# Shaping a minibinder for an ABC transporter domain

The target is an ABC transporter domain-containing protein from Pseudomonadota, possibly represented here by a single domain.

Target sequence: MTALLTVHGLRKAYGERLLFDVARLEIEKGGAYVLTGANGTGKSTLLRMLGGLERCDACTVEFEGSRLPLYPYPRQLRRGIVYVHQHPIMFSTSVGHNIAYGLLARGVDRQLVRGLVDEAMAWAGVLHLRDNDPARLSGGEKQRVALARARVLQPRLLLLDEPTANLDGAAREQVIGLIPTLVEQGASVVMACHDRDLINLPGVRRLKLREGRLEVR

Starting binder, 71 residues: MSRTLILEETGITVKLTPLDDKTFRAEFFDKSGKLLSEVIIDLDNEIVKSFGDEIFEKYKIRILSLIFYPF

The predicted pose of the binder on its target:
């Protein structure tokens, strides 16, 4: 109903090759979106631009009622938006410490950190892994840890880049099951994916990137 | 306080040292402990300074997705 993020002039080109030119993109508060399109159409690039990890010189945005540039990427966006890579990496420390990192960096009271981390790990189904070395995690466990690490920061918008691409079976189902719960808790979500079960989740709206244009479906 | 991550597919170790509230030193080491690259990451201005930045460019998005958003 109410816009969380409206982006104007979202354009990317490599030399003379135009990847996309999206005049306007609107993400509603509590909205869930799947960004679809063939590989090479710019789905990951578009997510990275929204997340401040790829430059967009001419873009402007409205975010939670504030007008902001998308470059330089302002701290208000950096604190409200989190991008989760398809292949997340971990610090060489416990799962619990990986999830705690952002809270500690923000100066959250250490007495509160443990409880917030435990709540996020329980949500992701990884509480039993708290003391484990991330190098020994399955791909599905790493993905769920990365989601918990993002969630604990309480972003207004999560950008998920192919969150199930390397998963199958129960591991894939567990990640798919977490997505609606993010929306139920008030976050907006944009996912770049090919996964039919994500695309067909109830209430998910489709954004198709085709021939340099973004089509709302 | 510095923290370490491993780029599992390569065996490369990255030591991330915060220099201030928006700046990190990233040092890339091979399996033998040889320094391959050093990059200064400025989260506000994306200023990259030092040698061997080809390795950082390969893994930049994954590293930034970890350290960019807490700040």
């Amino acid at each position: 109903m109410t816009a969380l993020l409206t982006v104007h002039g979202l354009r990317k080109a490599y030399g003379e090759r135009l990847l996309f030119d999206v005049a306007r993109l609107e993400i509603e508060k509590g909205g869930a979106y799947v960004l679809t399109g063939a590989n090479g159409t710019g789905k990951s690039t578009l997510l990275r631009m929204l997340g401040g990890l790829e430059r967009c010189d001419a873009c402007t945005v409205e975010f939670e009622g504030s007008r902001l540039p998308l470059y330089p990427y302002p701290r208000q966006l950096r604190r409200g938006i989190v991008y989760v890579h398809q292949h997340p990496i971990m610090f060489s420390t416990s799962v619990g410490h990986n999830i705690a990192y952002g809270l500690l960096a923000r100066g959250v009271d250490r007495q509160l950190v443990r409880g917030l981390v435990d709540e996020a790990m329980a949500w992701a189904g990884v509480l039993h892994l708290r003391d484990n070395d991330p190098a020994r995690l399955s791909g599905g466990e790493k993905q769920r840890v990365a989601l918990a690490r993002a969630r604990v920061l309480q972003p207004r918008l999560l950008l998920l880049d192919e969150p199930t691409a390397n998963l199958d079976g129960a591991a894939r189902e567990q990640v798919i099951g977490l997505i609606p719960t993010l929306v139920e808790q008030g976050a907006s979500v944009v996912m770049a994916c090919h996964d039919r079960d994500l695309i067909n989740l109830p209430g998910v709206r489709r954004l198709k990137l085709r021939e340099g244009r973004l089509e709302v479906r | 306080m510095s923290r370490t991550l491993i780029l599992e597919e390569t065996g490369i170790t990255v030591k991330l040292t915060p220099l201030d509230d928006k700046t990190f030193r990233a040092e890339f080491f091979d399996k033998s402990g040889k320094l391959l690259s050093e990059v200064i990451i400025d989260l506000d201005n994306e200023i990259v300074k030092s040698f061997g930045d080809e390795i950082f460019e390969k893994y930049k998005i994954r590293i930034l997705s970890l350290i960019f958003y807490p700040f």

The target's site includes a loop carrying I89 and F91, a strand bearing V82 and Y83, the G51–L53 stretch, and helices presenting R78, Y101, R149 and L153. All structures and binding effects here are model predictions, not experimental findings.

Each candidate carries several swaps, so no single swap can claim its outcome. Swaps always name binder residues, and each candidate is compared with the reference, the best design so far.

## The helix and the target's I89 loop

Problem: What do L43F, E46D, L64R and L66Y do to the starting design?

Solution: They are expected to reduce affinity greatly. Binder L66 lies against target I89, F91 and R149. Tyrosine reaches further and hydrogen-bonds to target N98, but binder R64 only grazes target L53, and F43 loses the backbone hydrogen bond to target R78. These losses may outweigh the gain.

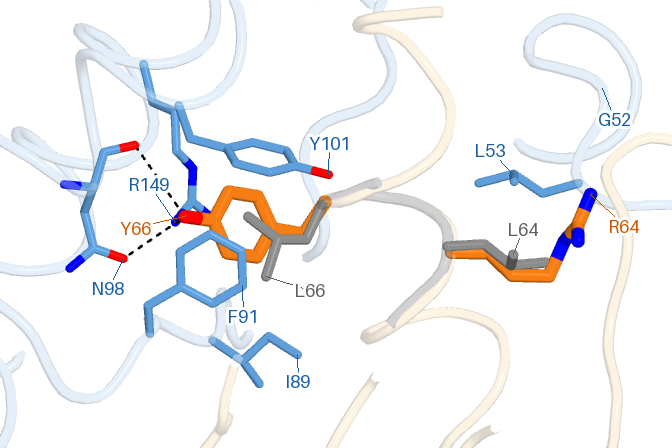
L66Y and L64R near target I89, F91, N98 and L53, with old side chains gray, new ones orange and target residues blue. Here and below, any dashes link polar atoms that lie close in one sampled model; the text follows the consensus of the predictions, so the two can differ.

Problem: How do R62Q, L64R, L66K and P70I fare?

Solution: The set is computed to be strongly unfavorable. Binder K66 leaves target F91 and brings a positive charge near target R149, probably causing repulsion. Binder Q62 gives up target H87, and I70 loses proline's backbone hydrogen bond to target R106.

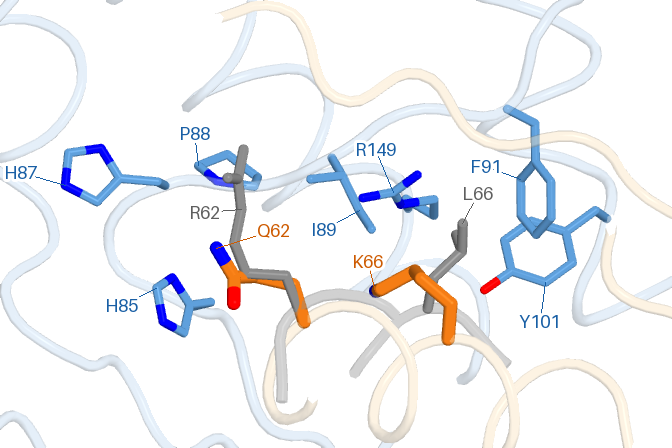
L66K and R62Q near target H87, I89, F91 and R149.

Problem: What follows from I6L, E8H, D44T and L66D?

Solution: Binding is predicted to diminish sharply. Binder D66 forms a salt bridge with target R149 but abandons target F91. The swaps at binder 8 and 44 also remove salt bridges to target K142, R75 and R78, so the new charge pair appears to be poor compensation.

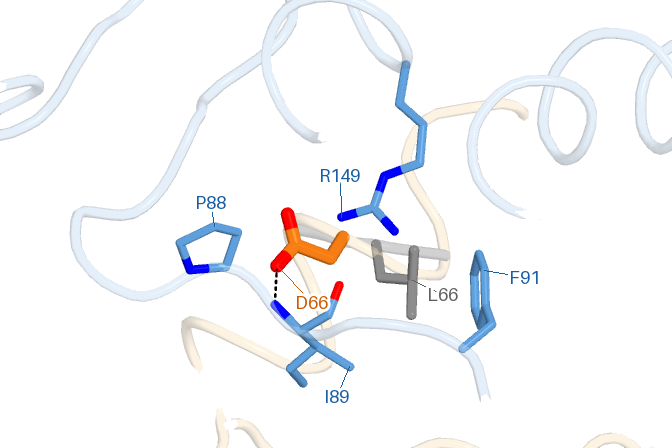
L66D beside target P88, I89, F91 and R149.

Problem: And the combination L5W, E8V, L16A and L66F?

Solution: By the model, this candidate is far less likely to bind. Binder F66 keeps leucine's partners and adds target Y101, so its contacts alone do not explain the drop. The cost may come from binder W5 leaving target I89, or V8 losing the salt bridge to target K142.

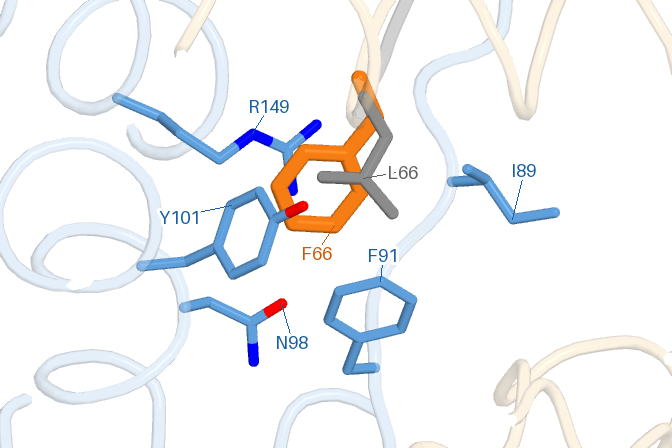
L66F among target I89, F91, Y101 and R149.

## The helix end and the tail

Problem: What is the effect of R3F, S65T, F68K and Y69M?

Solution: Affinity is expected to fall. Binder F3 and T65 keep the old contacts. Binder K68 hydrogen-bonds to the backbone of target G52 but loses the ring's contacts with target L53, Y73 and R78. Binder M69 shifts toward target R149 and L153, dropping hydrogen bonds to target G51 and R106.

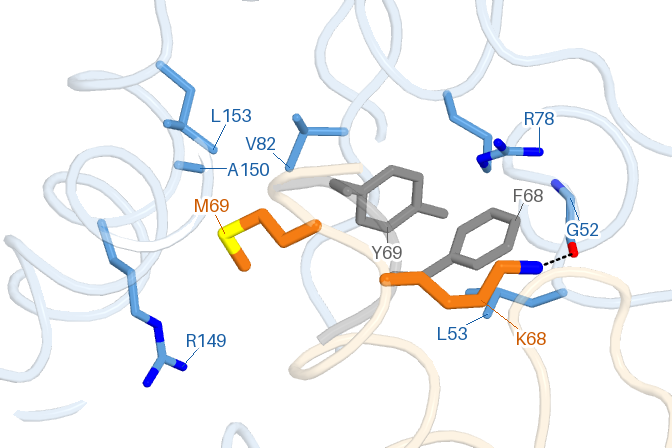
Y69M and F68K near target G52, L53, V82, R149 and L153.

Problem: Where do I63F, L66F, Y69F and F71L lead?

Solution: They are predicted to diminish binding severely. Binder F69 lacks the hydroxyl of tyrosine and no longer hydrogen-bonds to target G51; the backbone bond to target R106 also goes. Binder F63 scarcely reaches target I89, while L71 trades target A105 for a backbone bond to target R75.

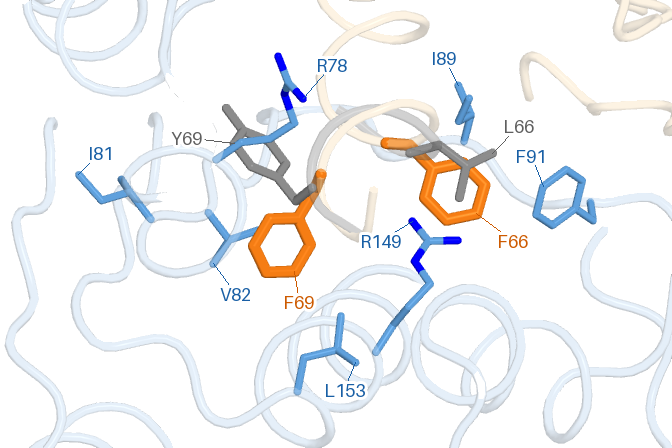
Y69F and L66F near target R78, V82, I89 and F91.

Problem: How does the model judge L43Y, I61V, R62W and P70T?

Solution: It computes them to be highly unfavorable. Binder W62 preserves arginine's contacts, but the shorter V61 loses target L53, Y83 and H85. Binder T70 loses target L153 and the bond to target R106. Thinner packing at both places is a plausible cause.

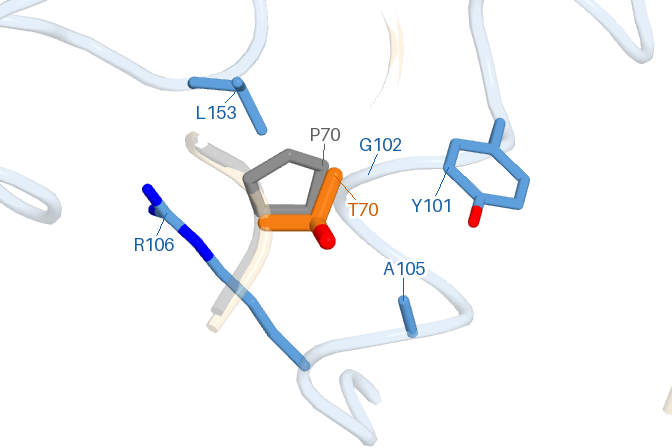
P70T beside target Y101, G102, R106 and L153.

## The strands and loops

Problem: What happens with L5F, I6Q, F24L and D44E?

Solution: Predicted affinity is essentially unchanged, and the reference stays. Binder F5 adds target F91 to its contact with I89, while E44 loses the salt bridges to target R75 and R78. These effects may cancel. Binder positions 6 and 24 contribute little contact either way.

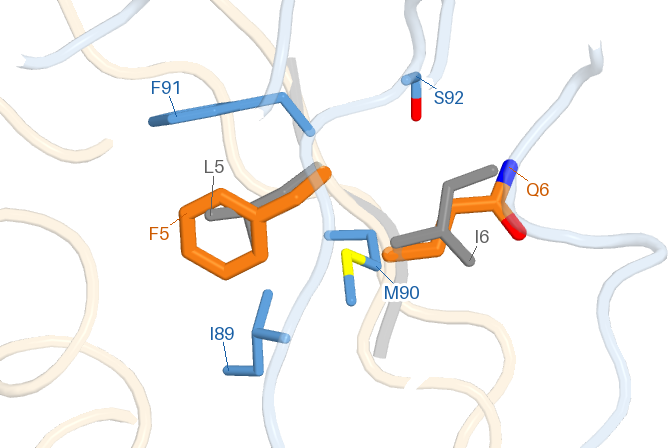
L5F and I6Q along target I89, M90, F91 and S92.

Problem: What comes of K22R, L43V, I67V and Y69W?

Solution: The model finds this candidate less likely to bind. Binder W69 reaches target V82, R149, A150 and L153 but makes neither of tyrosine's hydrogen bonds, and V43 loses the backbone bond to target R78. The missing bonds may matter, since the other swaps alter only marginal contacts.

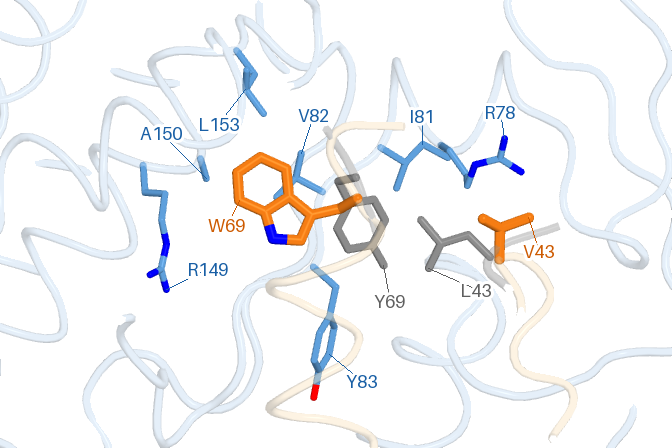
Y69W and L43V near target R78, V82, R149 and L153.

Problem: How do T10I, F68R, Y69L and P70G compare with the reference?

Solution: They are expected to enhance affinity, and this candidate becomes the reference. Binder R68 hydrogen-bonds to the backbones of target G51 and G52 while retaining L53 and R78, which lysine did not manage. Binder L69 nestles among target V82, Y101, R149 and L153 and keeps the backbone bond to target R106. Binder G70 makes little contact, though its flexibility may help its neighbors settle. Binder I10 has no steady partner.

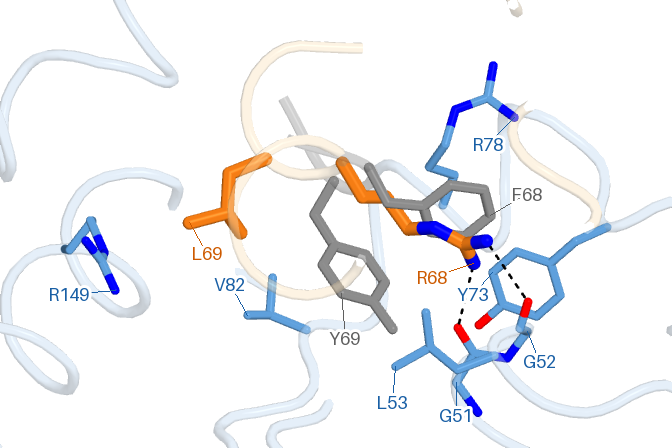
Y69L and F68R near target G51, G52, R78, V82 and R149.

## The helix and its flanking loops

Problem: On this reference, what do I6V, E46L, I63P and L69I do?

Solution: They are computed to be very unfavorable. The model cannot place the binder reliably, so new contacts are unknown. Proline at binder 63 could disrupt the helix, L46 cannot keep glutamate's salt bridge to target R55, and isoleucine's branching may fit poorly at binder 69.

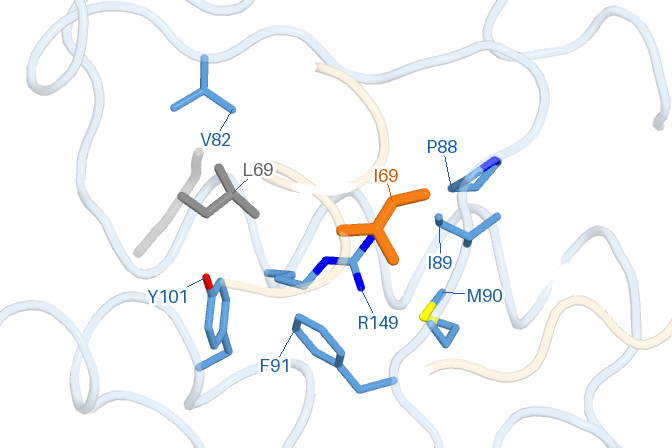
L69I, laid onto the earlier design's pose, near target V82, Y101 and R149.

Problem: What about E46R, R62N, L64F and L66I?

Solution: These swaps are predicted to diminish binding. Binder F64 and I66 keep their partners, while N62 retains the bond to target H87 but packs less extensively. Binder R46 loses both the salt bridge to target R55 and the hydrogen bond to target Y71, making charge reversal a reasonable suspect.

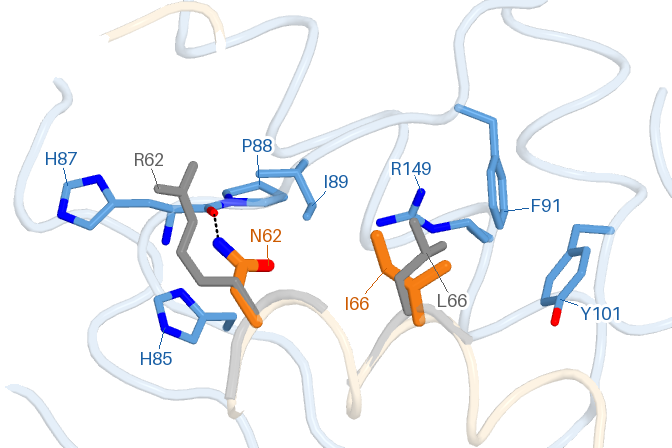
L66I and R62N near target H87, I89, F91 and R149.

## The interface edges and the tail

Problem: What is the outcome of R3W, D44V, E46M and F71Q?

Solution: The computed effect is about neutral, so the reference stands. Binder W3 extends to target L104, and Q71 adds contact with target R78. Binder M46 exchanges its polar bonds for contact with target L53, suggesting that the salt bridge to target R55 is replaceable.

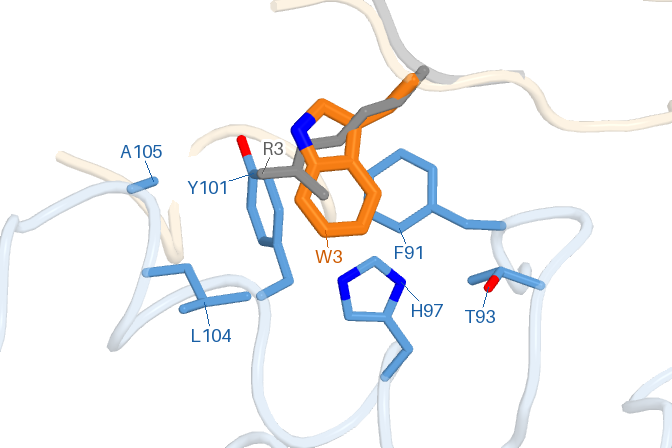
R3W beside target F91, Y101 and L104.

Problem: How do L5F, K34R, E46D and F71R perform?

Solution: They are predicted to boost binding and are carried into a new reference. Binder R71 meets target A105 and makes a backbone bond to target R78, while binder G70 takes over the bond to target R79. Binder D46 keeps only target Y71, F5 retains target I89 and F91, and R34 makes no steady contact. The rearranged tail may explain the gain, even though binder L69 loses its bond to target R106.

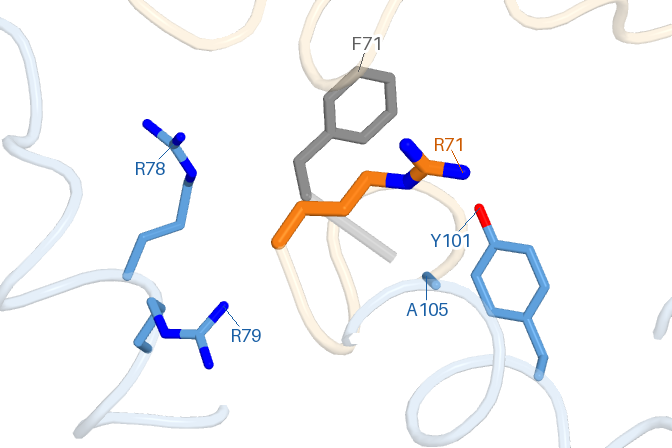
F71R near target R78, R79 and A105.

Problem: What results from L43M, I63D, R68Y and G70D?

Solution: This candidate is much less likely to bind, by the model, which finds no dependable placement for it. Binder Y68 may be unable to reproduce arginine's bond to target G51, and D70 would restrict a flexible tail. Binder D63 also puts a charge near the nonpolar target I89. These explanations remain tentative.

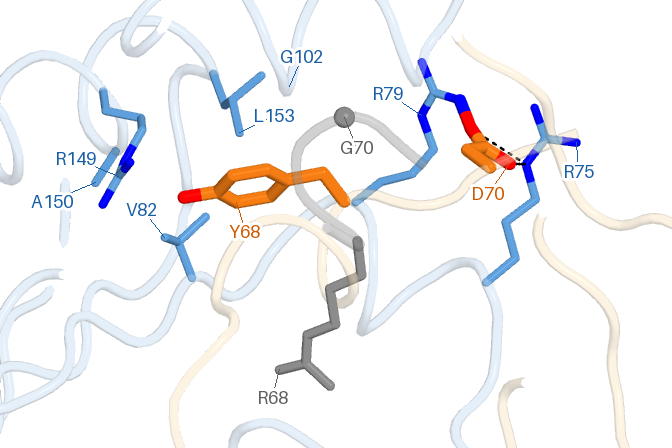
R68Y and G70D near target R75, R79, V82 and R149.

## What this target wants

The best design overall carries L5F, T10I, K34R, E46D, F68R, Y69L, P70G and F71R. It is predicted to bind better than the start, with a confidently modelled interface.

Final binder: MSRTFILEEIGITVKLTPLDDKTFRAEFFDKSGRLLSEVIIDLDNDIVKSFGDEIFEKYKIRILSLIRLGR

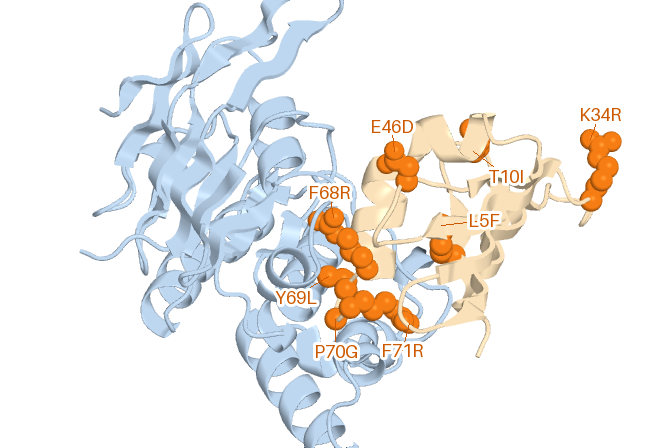
The final complex, with the target pale blue, the binder pale orange and side chains that differ from the start as orange spheres.

The predictions favor nonpolar coverage of target I89 and F91 by binder F5 and L66. Every candidate replacing L66 fares worse, though always alongside other swaps. Binder I61, R62 and L64 cover target Y83, H87 and L53, while binder T4 pairs its backbone with target S92.

Around the tail, the predictions favor arginine at binder 68 to combine packing with a bond to target G51, and leucine at 69 among target V82, Y101, R149 and L153. Glycine at 70 and arginine at 71 complete the tail with backbone bonds to target R79 and R78. At the rim, acidic binder E8, D21 and D44 complement target K142, R75 and R78, although D44 appears replaceable.

The modelled results argue against charged or aromatic residues at binder 66, shortening I61, proline or aspartate at 63, and a positive charge at 46. Each caution rests on swaps tested in combination.